# A nanobody against the helical face of a UPF0147 family protein

At the end of one helix in this UPF0147 family protein, from a Candidatus Woesearchaeota archaeon, sits an asparagine whose amide can both donate and accept hydrogen bonds. It borders a surface of aliphatic side chains and charged residues, the site approached here by a 125-residue nanobody. All structures were computed, and every binding outcome is a prediction from those models rather than a measurement.

Target sequence: MIAKLQENINEILKALASLKEDESVPKNIRAKIEEIIVILNEDSDISGKVGKSLHTLDEVSEDLNIQPFIRTQIWNITSMLEKLNH

Starting nanobody: DVQLVESGGGLVQPGGSLRLSCAASGRTISNYVMGWFRQAPGKEREFVVAILLTVIKNDAVSLEGRFTISRDNAKNTVYLQINSLRPEDTAVYYCASSENFNLAGAKSPDYYEYWGQGTLVTVSS

Predicted starting complex, target first:
């Protein structure tokens, strides 16, 4: 079993949950975060999950009104996700 | 301040159906992992099913798809529909909740911080 992979996924999910639970984060962005939480909890292959999650994060990054702290968290989450895909 | 109260248990005949309810207060259930467990006399607490957002984690093969979780966010209530009831389904059924966002490990009772008091289901002819 891939205990290290699950550990890494858990850290990604904690970061996502922090954004989801922060009411200062716009509702449309929180909805995108929920989509990623769902994707990462699906019973499917990790490569597919990472690809879908990165695509959804890219959609968040295209929001011109994104707050700096959100942008920083998205970069961190993106980095963590990309490490899973090696 | 999270409280879970199960209801809907009772005496039913084999082959019957029953819907258990878990009313939650103190938090909005749509934001949490919600799970159902059961405990038969003299046995360990057994995982039945859990839900997070739109994702369901269950033991469908071992439970033969007879157990279906659902929720009503307006009533802040989670349901467990039990079909084709058998004598071996006799148990106290518990609702549980976790603040975790990762369904990995959700089959373990230690995963959950909040528990209801349980509702008894007895299946006998």
């Amino acid at each position: 079993m891939i205990a290290k992979l699950q550990e890494n996924i858990n850290e990604i999910l904690k970061a996502l949950a922090s954004l989801k639970e922060d009411e200062s984060v716009p509702k449309n962005i929180r909805a995108k975060i929920e989509e990623i939480i769902v994707i990462l909890n699906e019973d499917s292959d990790i490569s597919g999950k990472v690809g879908k999650s990165l695509h959804t994060l890219d959609e968040v990054s295209e929001d011109l009104n994104i707050q700096p702290f959100i942008r920083t968290q998205i970069w961190n989450i993106t980095s963590m996700l990309e490490k899973l895909n090696h | 301040d999270v409280q879970l109260v199960e209801s809907g248990g009772g005496l039913v005949q084999p082959g019957g159906s029953l819907r258990l309810s878990c009313a939650a207060s103190g938090r909005t259930i749509s934001n949490y992992v919600m799970g159902w467990f059961r405990q038969a006399p003299g046995k360990e607490r057994e995982f039945v099913v859990a839900i997070l957002l739109t994702v369901i984690k269950n033991d469908a093969v071992s439970l033969e798809g007879r157990f279906t979780i659902s929720r009503d966010n307006a009533k802040n209530t989670v349901y467990l529909q039990i079909n084709s009831l058998r004598p071996e389904d006799t148990a106290v059924y518990y609702c549980a909740s976790s603040e975790n966002f990762n369904l990995a490990g959700a089959k373990s009772p230690d995963y959950y911080e909040y528990w209801g008091q349980g509702t008894l289901v007895t299946v006998s002819s």

Numbering runs sequentially along each chain, without an antibody scheme. The asparagine, target N41, initially formed hydrogen bonds with the backbone of binder F101 and L103 in CDR3. CDR2 lay against target E34, I37 and V38, while CDR1 reached target K20.

## 1. V55T

Binder V55, in CDR2, packed against target V38 and N41. Its mutation to threonine was predicted to bind worse, and the starting design was retained. The model could not place the candidate reliably. Threonine resembles valine in shape but trades a methyl for a hydroxyl, which probably suited the nonpolar V38 poorly.

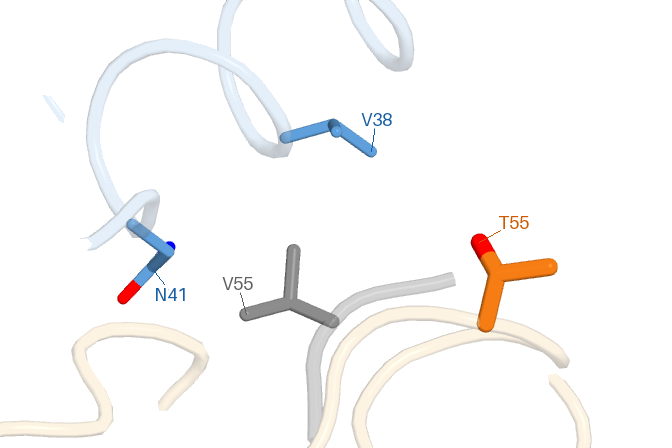
V55T, overlaid on the earlier pose beside target V38 and N41, with the old side chain gray, the new one orange and target residues blue. Dashes in these pictures mark polar contacts in a single prediction; the text follows the consensus of the predictions, so the two can differ.

## 2. N31D

In CDR1, binder N31 formed a hydrogen bond with target K20. Aspartate was predicted to be tolerated, with no real change, and was not adopted. D31 made a salt bridge with K20, but binder N102 lost its hydrogen bond to target N10. The gain and loss may have cancelled.

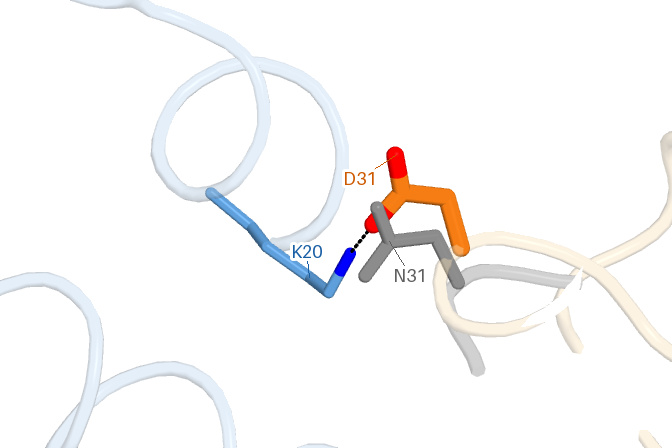
N31D beside target K20.

## 3. F101Y

The ring of binder F101 lay across target A17, K20, E21 and I37. With tyrosine there, the modelled interface improved, and this became the best design so far. Y101 preserved the packing and the backbone bond to N41 while adding a hydrogen bond to E21. The hydroxyl's access to a carboxylate was the likely benefit.

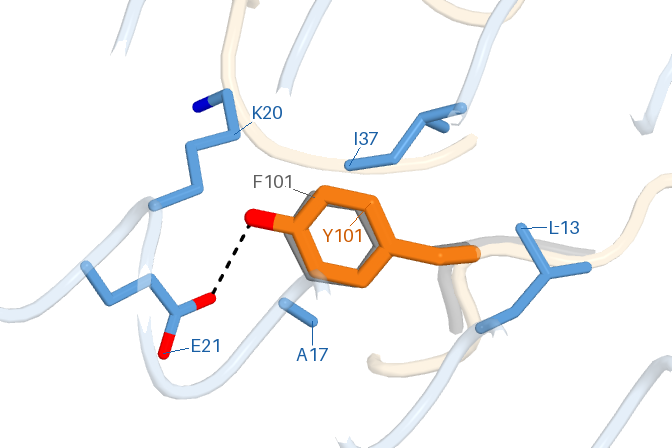
F101Y with target L13, A17, K20, E21 and I37.

## 4. L53M, Y101P and N102M

Binder L53 packed on target E34, I37 and V38. Y101 covered the patch from A17 to I37 and bonded to E21, while N102 bonded to N10 and rested on L13. Methionines at 53 and 102 with proline at 101 were predicted to bind worse, and were set aside.

M53 extended to target K20, P101 lay on L13, K14 and A17, and M102 packed on N10 and L13. Binder L52 also settled against N41. This packing may not have repaid the loss of the ring and the hydrogen bonds to E21 and N10.

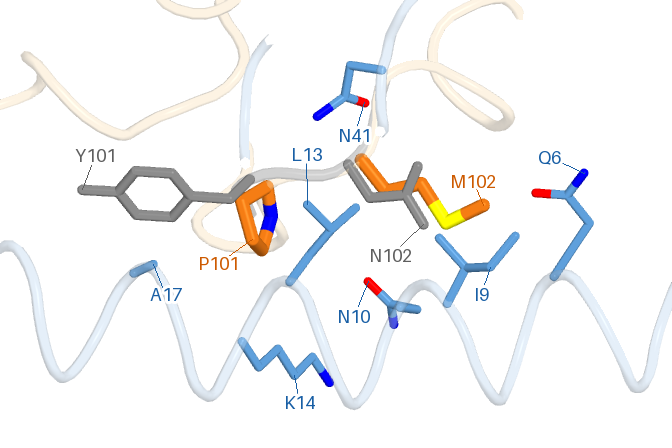
Y101P and N102M with target Q6, I9, N10, L13, K14, A17 and N41.

## 5. Y32F, V55L and Y101R

Binder Y32 grazed target E21, V55 rested on V38 and N41, and Y101 supplied ring packing and a bond to E21. Changing them to phenylalanine, leucine and arginine was predicted to be severely damaging, and the candidate was dropped. No dependable complex emerged. Arginine near target K20 might have been repelled, but its effect could not be separated from the other mutations.

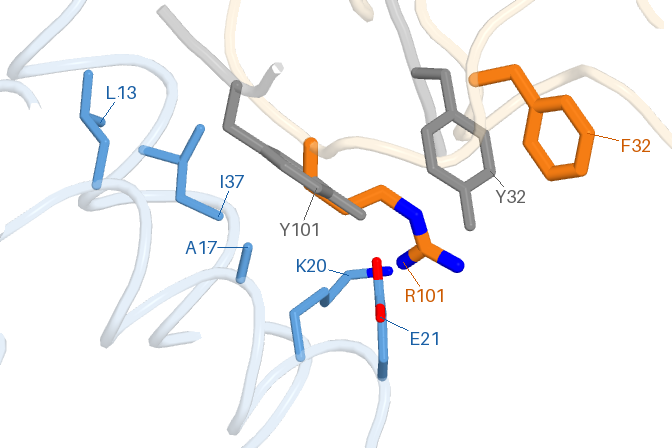
Y101R and Y32F with target L13, A17, K20, E21 and I37.

## 6. Y32N, L53G and T54K

Binder Y32 and T54 only brushed target E21 and V38, respectively, whereas L53 packed on E34, I37 and V38. With asparagine at 32, glycine at 53 and lysine at 54, the candidate was far less likely to bind, by the model, and was discarded. Its position on the target was uncertain. Glycine removed a nonpolar side chain and may have loosened CDR2, one plausible contribution.

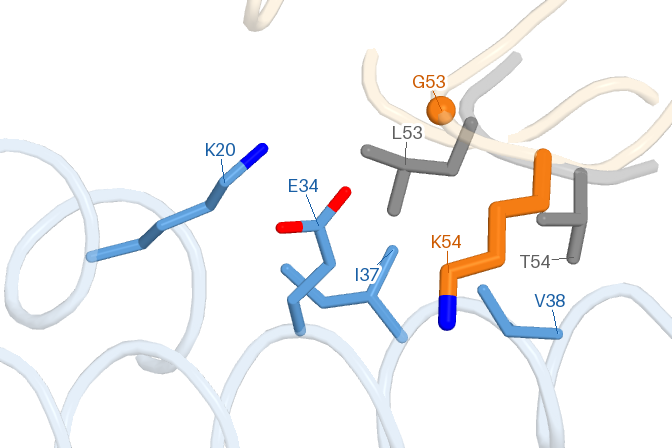
L53G and T54K with target K20, E34, I37 and V38.

## 7. L52D, L53I and V55A

These mutations all fell in CDR2, where L52 lightly touched target I37 and N41, and L53 and V55 flanked V38. The combination was predicted to bind much worse and was not kept. The model found no convincing arrangement. A charge near I37, altered branching at 53 and a shorter side chain at 55 could each have disturbed the nonpolar fit.

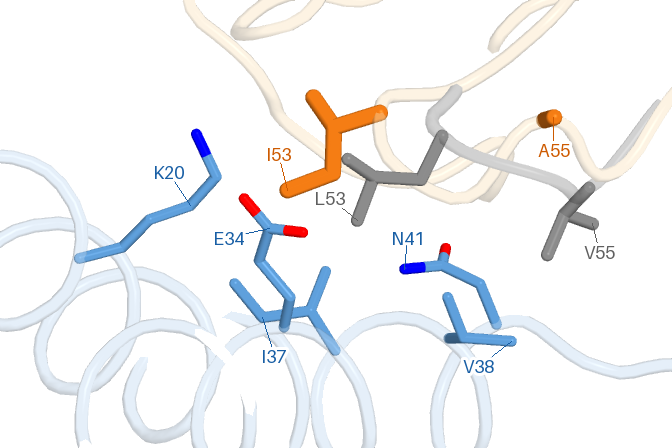
L53I and V55A, overlaid on the earlier pose with target K20, E34, I37, V38 and N41.

## 8. N31D, L53I and L103E

Binder N31 bonded to target K20, L53 lay on E34, I37 and V38, and L103 both packed on N41 and bonded to it through the backbone. Aspartate, isoleucine and glutamate at these positions were predicted to be very harmful, leaving the F101Y design in place. No trustworthy pose was obtained. Since N31D alone had appeared harmless, suspicion fell on L53I, L103E or the combination.

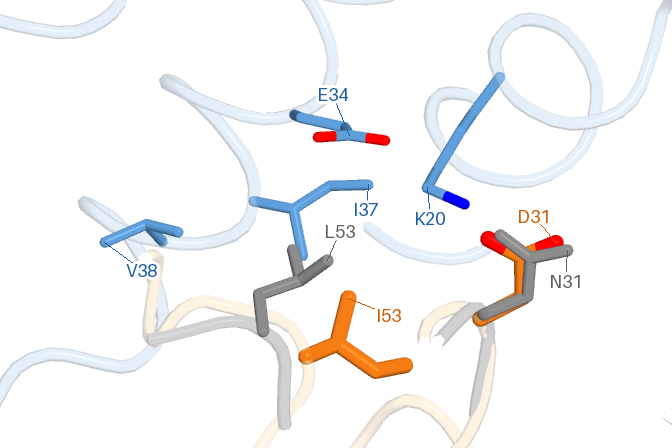
L53I and N31D, overlaid on the earlier pose with target K20, E34, I37 and V38.

## 9. S30Q, L52Y and Y101G

Binder S30 skimmed target K20, and L52 skimmed I37 and N41, while Y101 met A17, K20, E21 and I37. When they became glutamine, tyrosine and glycine, the modelled interface deteriorated, so none was retained. Q30 found no steady partner, Y52 packed on I37, and G101 kept only the backbone bond to N41. The new ring at 52 apparently did not compensate for the packing lost at 101.

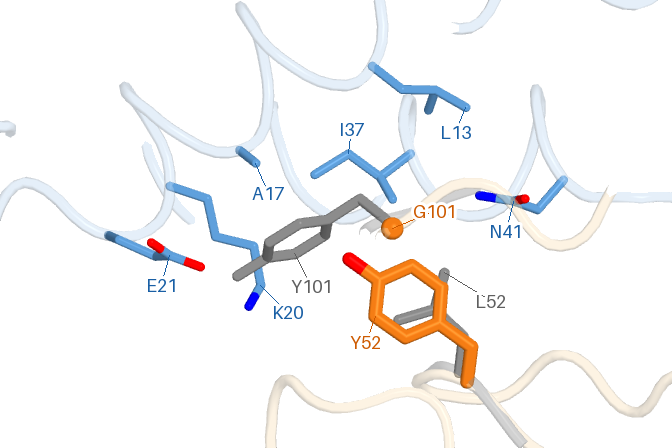
Y101G and L52Y with target L13, A17, K20, E21, I37 and N41.

## 10. N102M

Binder N102, which bonded to target N10 and packed on L13, was now changed to methionine alone. The mutation was predicted to be harmful and was rejected. M102 spread across Q6, I9, N10 and L13, but the hydrogen bond disappeared, as did the packing of binder L103 on N41. In this setting, the longer side chain may have reached further at the expense of its neighbor's fit.

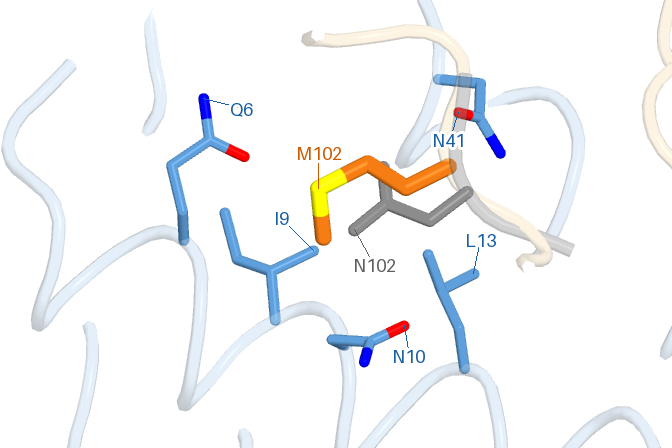
N102M with target Q6, I9, N10, L13 and N41.

## 11. T54N, V55L and Y101S

Binder T54 lay just within reach of target V38, V55 packed on V38 and N41, and Y101 covered the patch around A17. The candidate carrying asparagine, leucine and serine there was predicted to bind worse and went no further.

N54 and L55 reproduced the old contacts, but S101 retained only its backbone bond to N41. Binder N102 lost its bond to N10, and L103 its packing on N41. The pattern suggested a less securely seated CDR3, though no mutation was isolated.

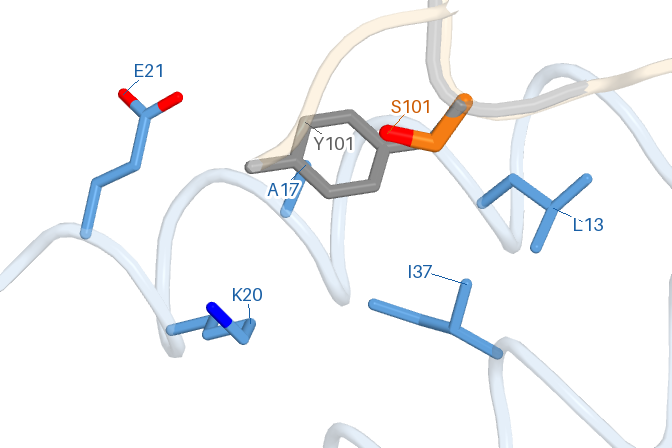
Y101S with target L13, A17, K20, E21 and I37.

## 12. N31S, L52I and T54R

Binder N31 bonded to target K20, L52 made glancing contact with I37 and N41, and T54 did likewise with V38. Serine, isoleucine and arginine were together predicted to be advantageous, and all three entered the best design so far.

S31 formed hydrogen bonds with K20 and E21, although Y101 gave up its own bond to E21. I52 packed on N41, and R54 rested on V38 while making a salt bridge with target E35. Firmer contacts at these formerly marginal CDR2 positions probably helped, but the credit belonged to the set.

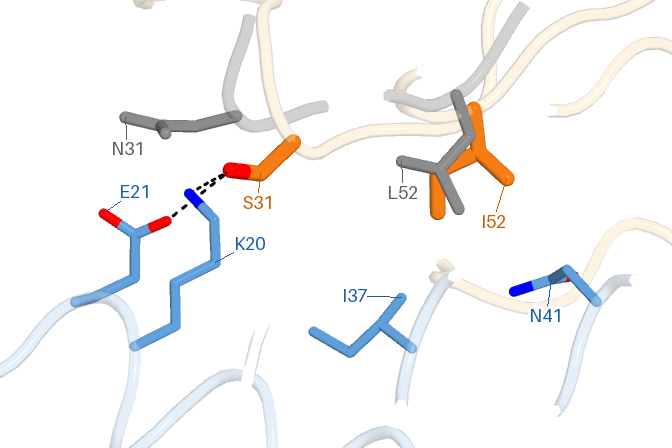
N31S and L52I with target K20, E21, I37 and N41.

## 13. L53M, Y101P and N102M

The mutations of candidate 4 returned on the updated binder. Here L53 still packed on target E34, I37 and V38, but the Y101 ring rested only on A17. N102 bonded to Q6 and N10 and packed on N10 and L13. The combination was predicted to bind better and became the best design so far.

M53 added K20 to its partners, P101 covered L13, K14 and A17 while keeping the backbone bond to N41, and M102 lay on N10 and L13. Binder S31 lost its bond to K20, and A104 its packing on Q6. The new side chains made the same contacts as in candidate 4, so the reversal may have reflected what they replaced: tyrosine now contributed less, and S31 already engaged E21.

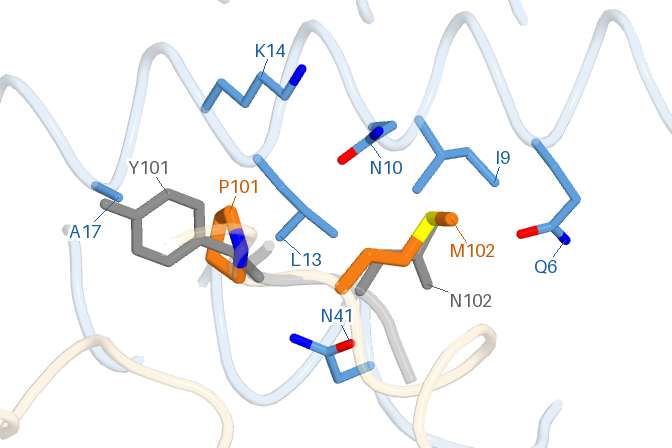
N102M and Y101P with target Q6, I9, N10, L13, K14, A17 and N41.

## 14. R54V

By this stage binder R54 packed on target V38 without showing its earlier salt bridge. Valine made the candidate less likely to bind, by the model, so arginine stayed. V54 also packed on V38, leaving the difference unexplained by the contacts. A positive charge near target E34 and E35 might still have been useful.

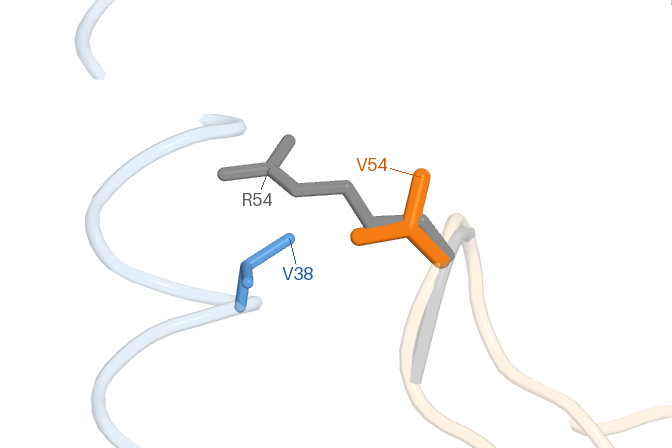
R54V beside target V38.

## 15. I52L, M102L and A104K

Binder I52 packed on target N41, M102 lay on N10 and L13, and A104 just reached Q6. With leucines at 52 and 102 and lysine at 104, the modelled interface deteriorated sharply, and the mutations were abandoned. Both leucines kept their predecessors' partners, and K104 packed on Q6, but binder V55 lost its packing on N41 and E42. This suggested a shift in CDR2, though the contacts hardly explained so large a decline.

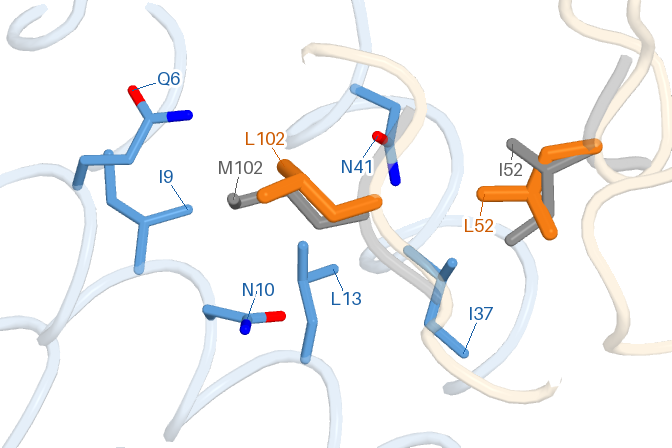
M102L and I52L with target Q6, I9, N10, L13, I37 and N41.

## 16. S31P, M102L and A104P

Binder S31 bonded to target E21, M102 packed on N10 and L13, and A104 grazed Q6. Prolines at 31 and 104 with leucine at 102 were predicted to be strongly damaging and were not carried forward. The model gave no reliable placement. Proline lacks serine's hydroxyl and restricts the backbone, so either loop might have suffered. M102L, shared with candidate 15, was also suspect.

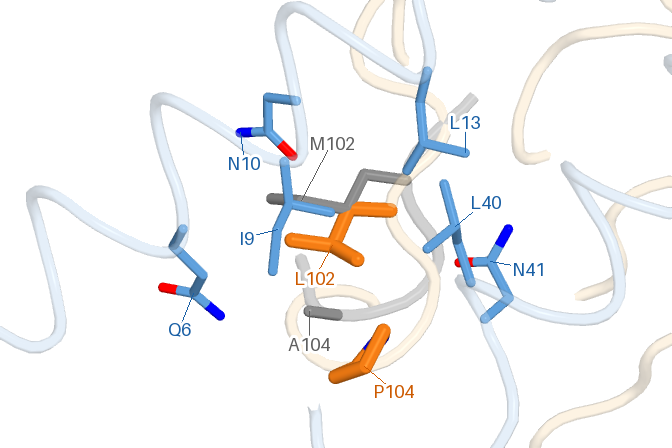
M102L and A104P with target Q6, I9, N10, L13, L40 and N41.

## 17. S31N, M53L and M102V

Binder S31 bonded to target E21, M53 spanned K20, E34, I37 and V38, and M102 rested on N10 and L13. Restoring asparagine at 31 and leucine at 53, with valine at 102, was predicted to bind worse, and the best design so far stood.

N31 bonded to and packed on K20 instead of engaging E21, L53 no longer reached K20, and V102 kept the same partners as methionine. Losing the E21 bond and the methionines' reach may have contributed jointly.

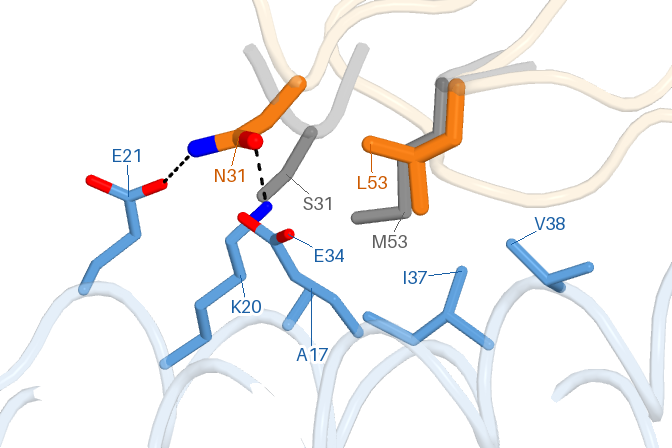
M53L and S31N with target A17, K20, E21, E34, I37 and V38.

## What the predictions favor

Candidate 13 was the best overall, with a confidently modelled interface and much better predicted binding than the starting nanobody. It carried N31S, L52I, L53M, T54R, F101P (by way of tyrosine) and N102M.

Final nanobody: DVQLVESGGGLVQPGGSLRLSCAASGRTISSYVMGWFRQAPGKEREFVVAIIMRVIKNDAVSLEGRFTISRDNAKNTVYLQINSLRPEDTAVYYCASSENPMLAGAKSPDYYEYWGQGTLVTVSS

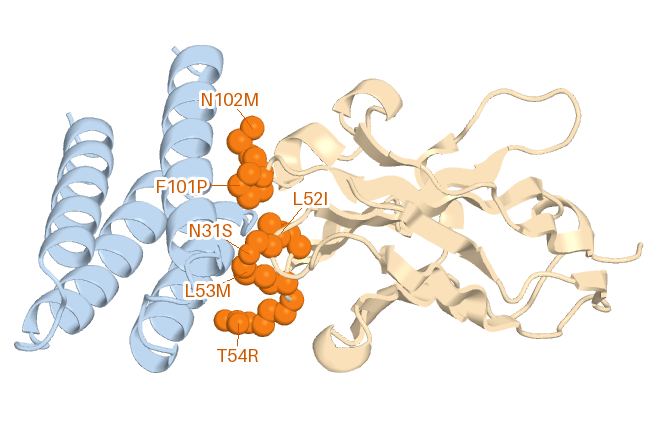
The final complex, with the target pale blue, the binder pale orange and side chains that differ from the start as orange spheres.

The predictions favored a binder that gripped target N41 through the backbone of residues 101 and 103, with I52, V55 and L103 packed around it. Over target I37 and V38 they favored nonpolar side chains, with flexible M53 also reaching K20 and V55 covering V38. Arginine did better than valine at neighboring position 54.

On the other helix, the favored arrangement placed P101 against target L13, K14 and A17, M102 against N10 and L13, and a small hydrogen-bonding side chain, S31, at E21. These preferences depended on context: the proline and methionines were predicted to help only as a group, after positions 31, 52 and 54 had changed.

The clearest things to avoid were a polar threonine at 55, valine at 54 and methionine at 102 without the accompanying changes. Candidates with glycine, serine or arginine at 101, glycine or isoleucine at 53, acidic residues at 52 or 103, or leucine at 102 also fared poorly in the models, although always alongside other mutations.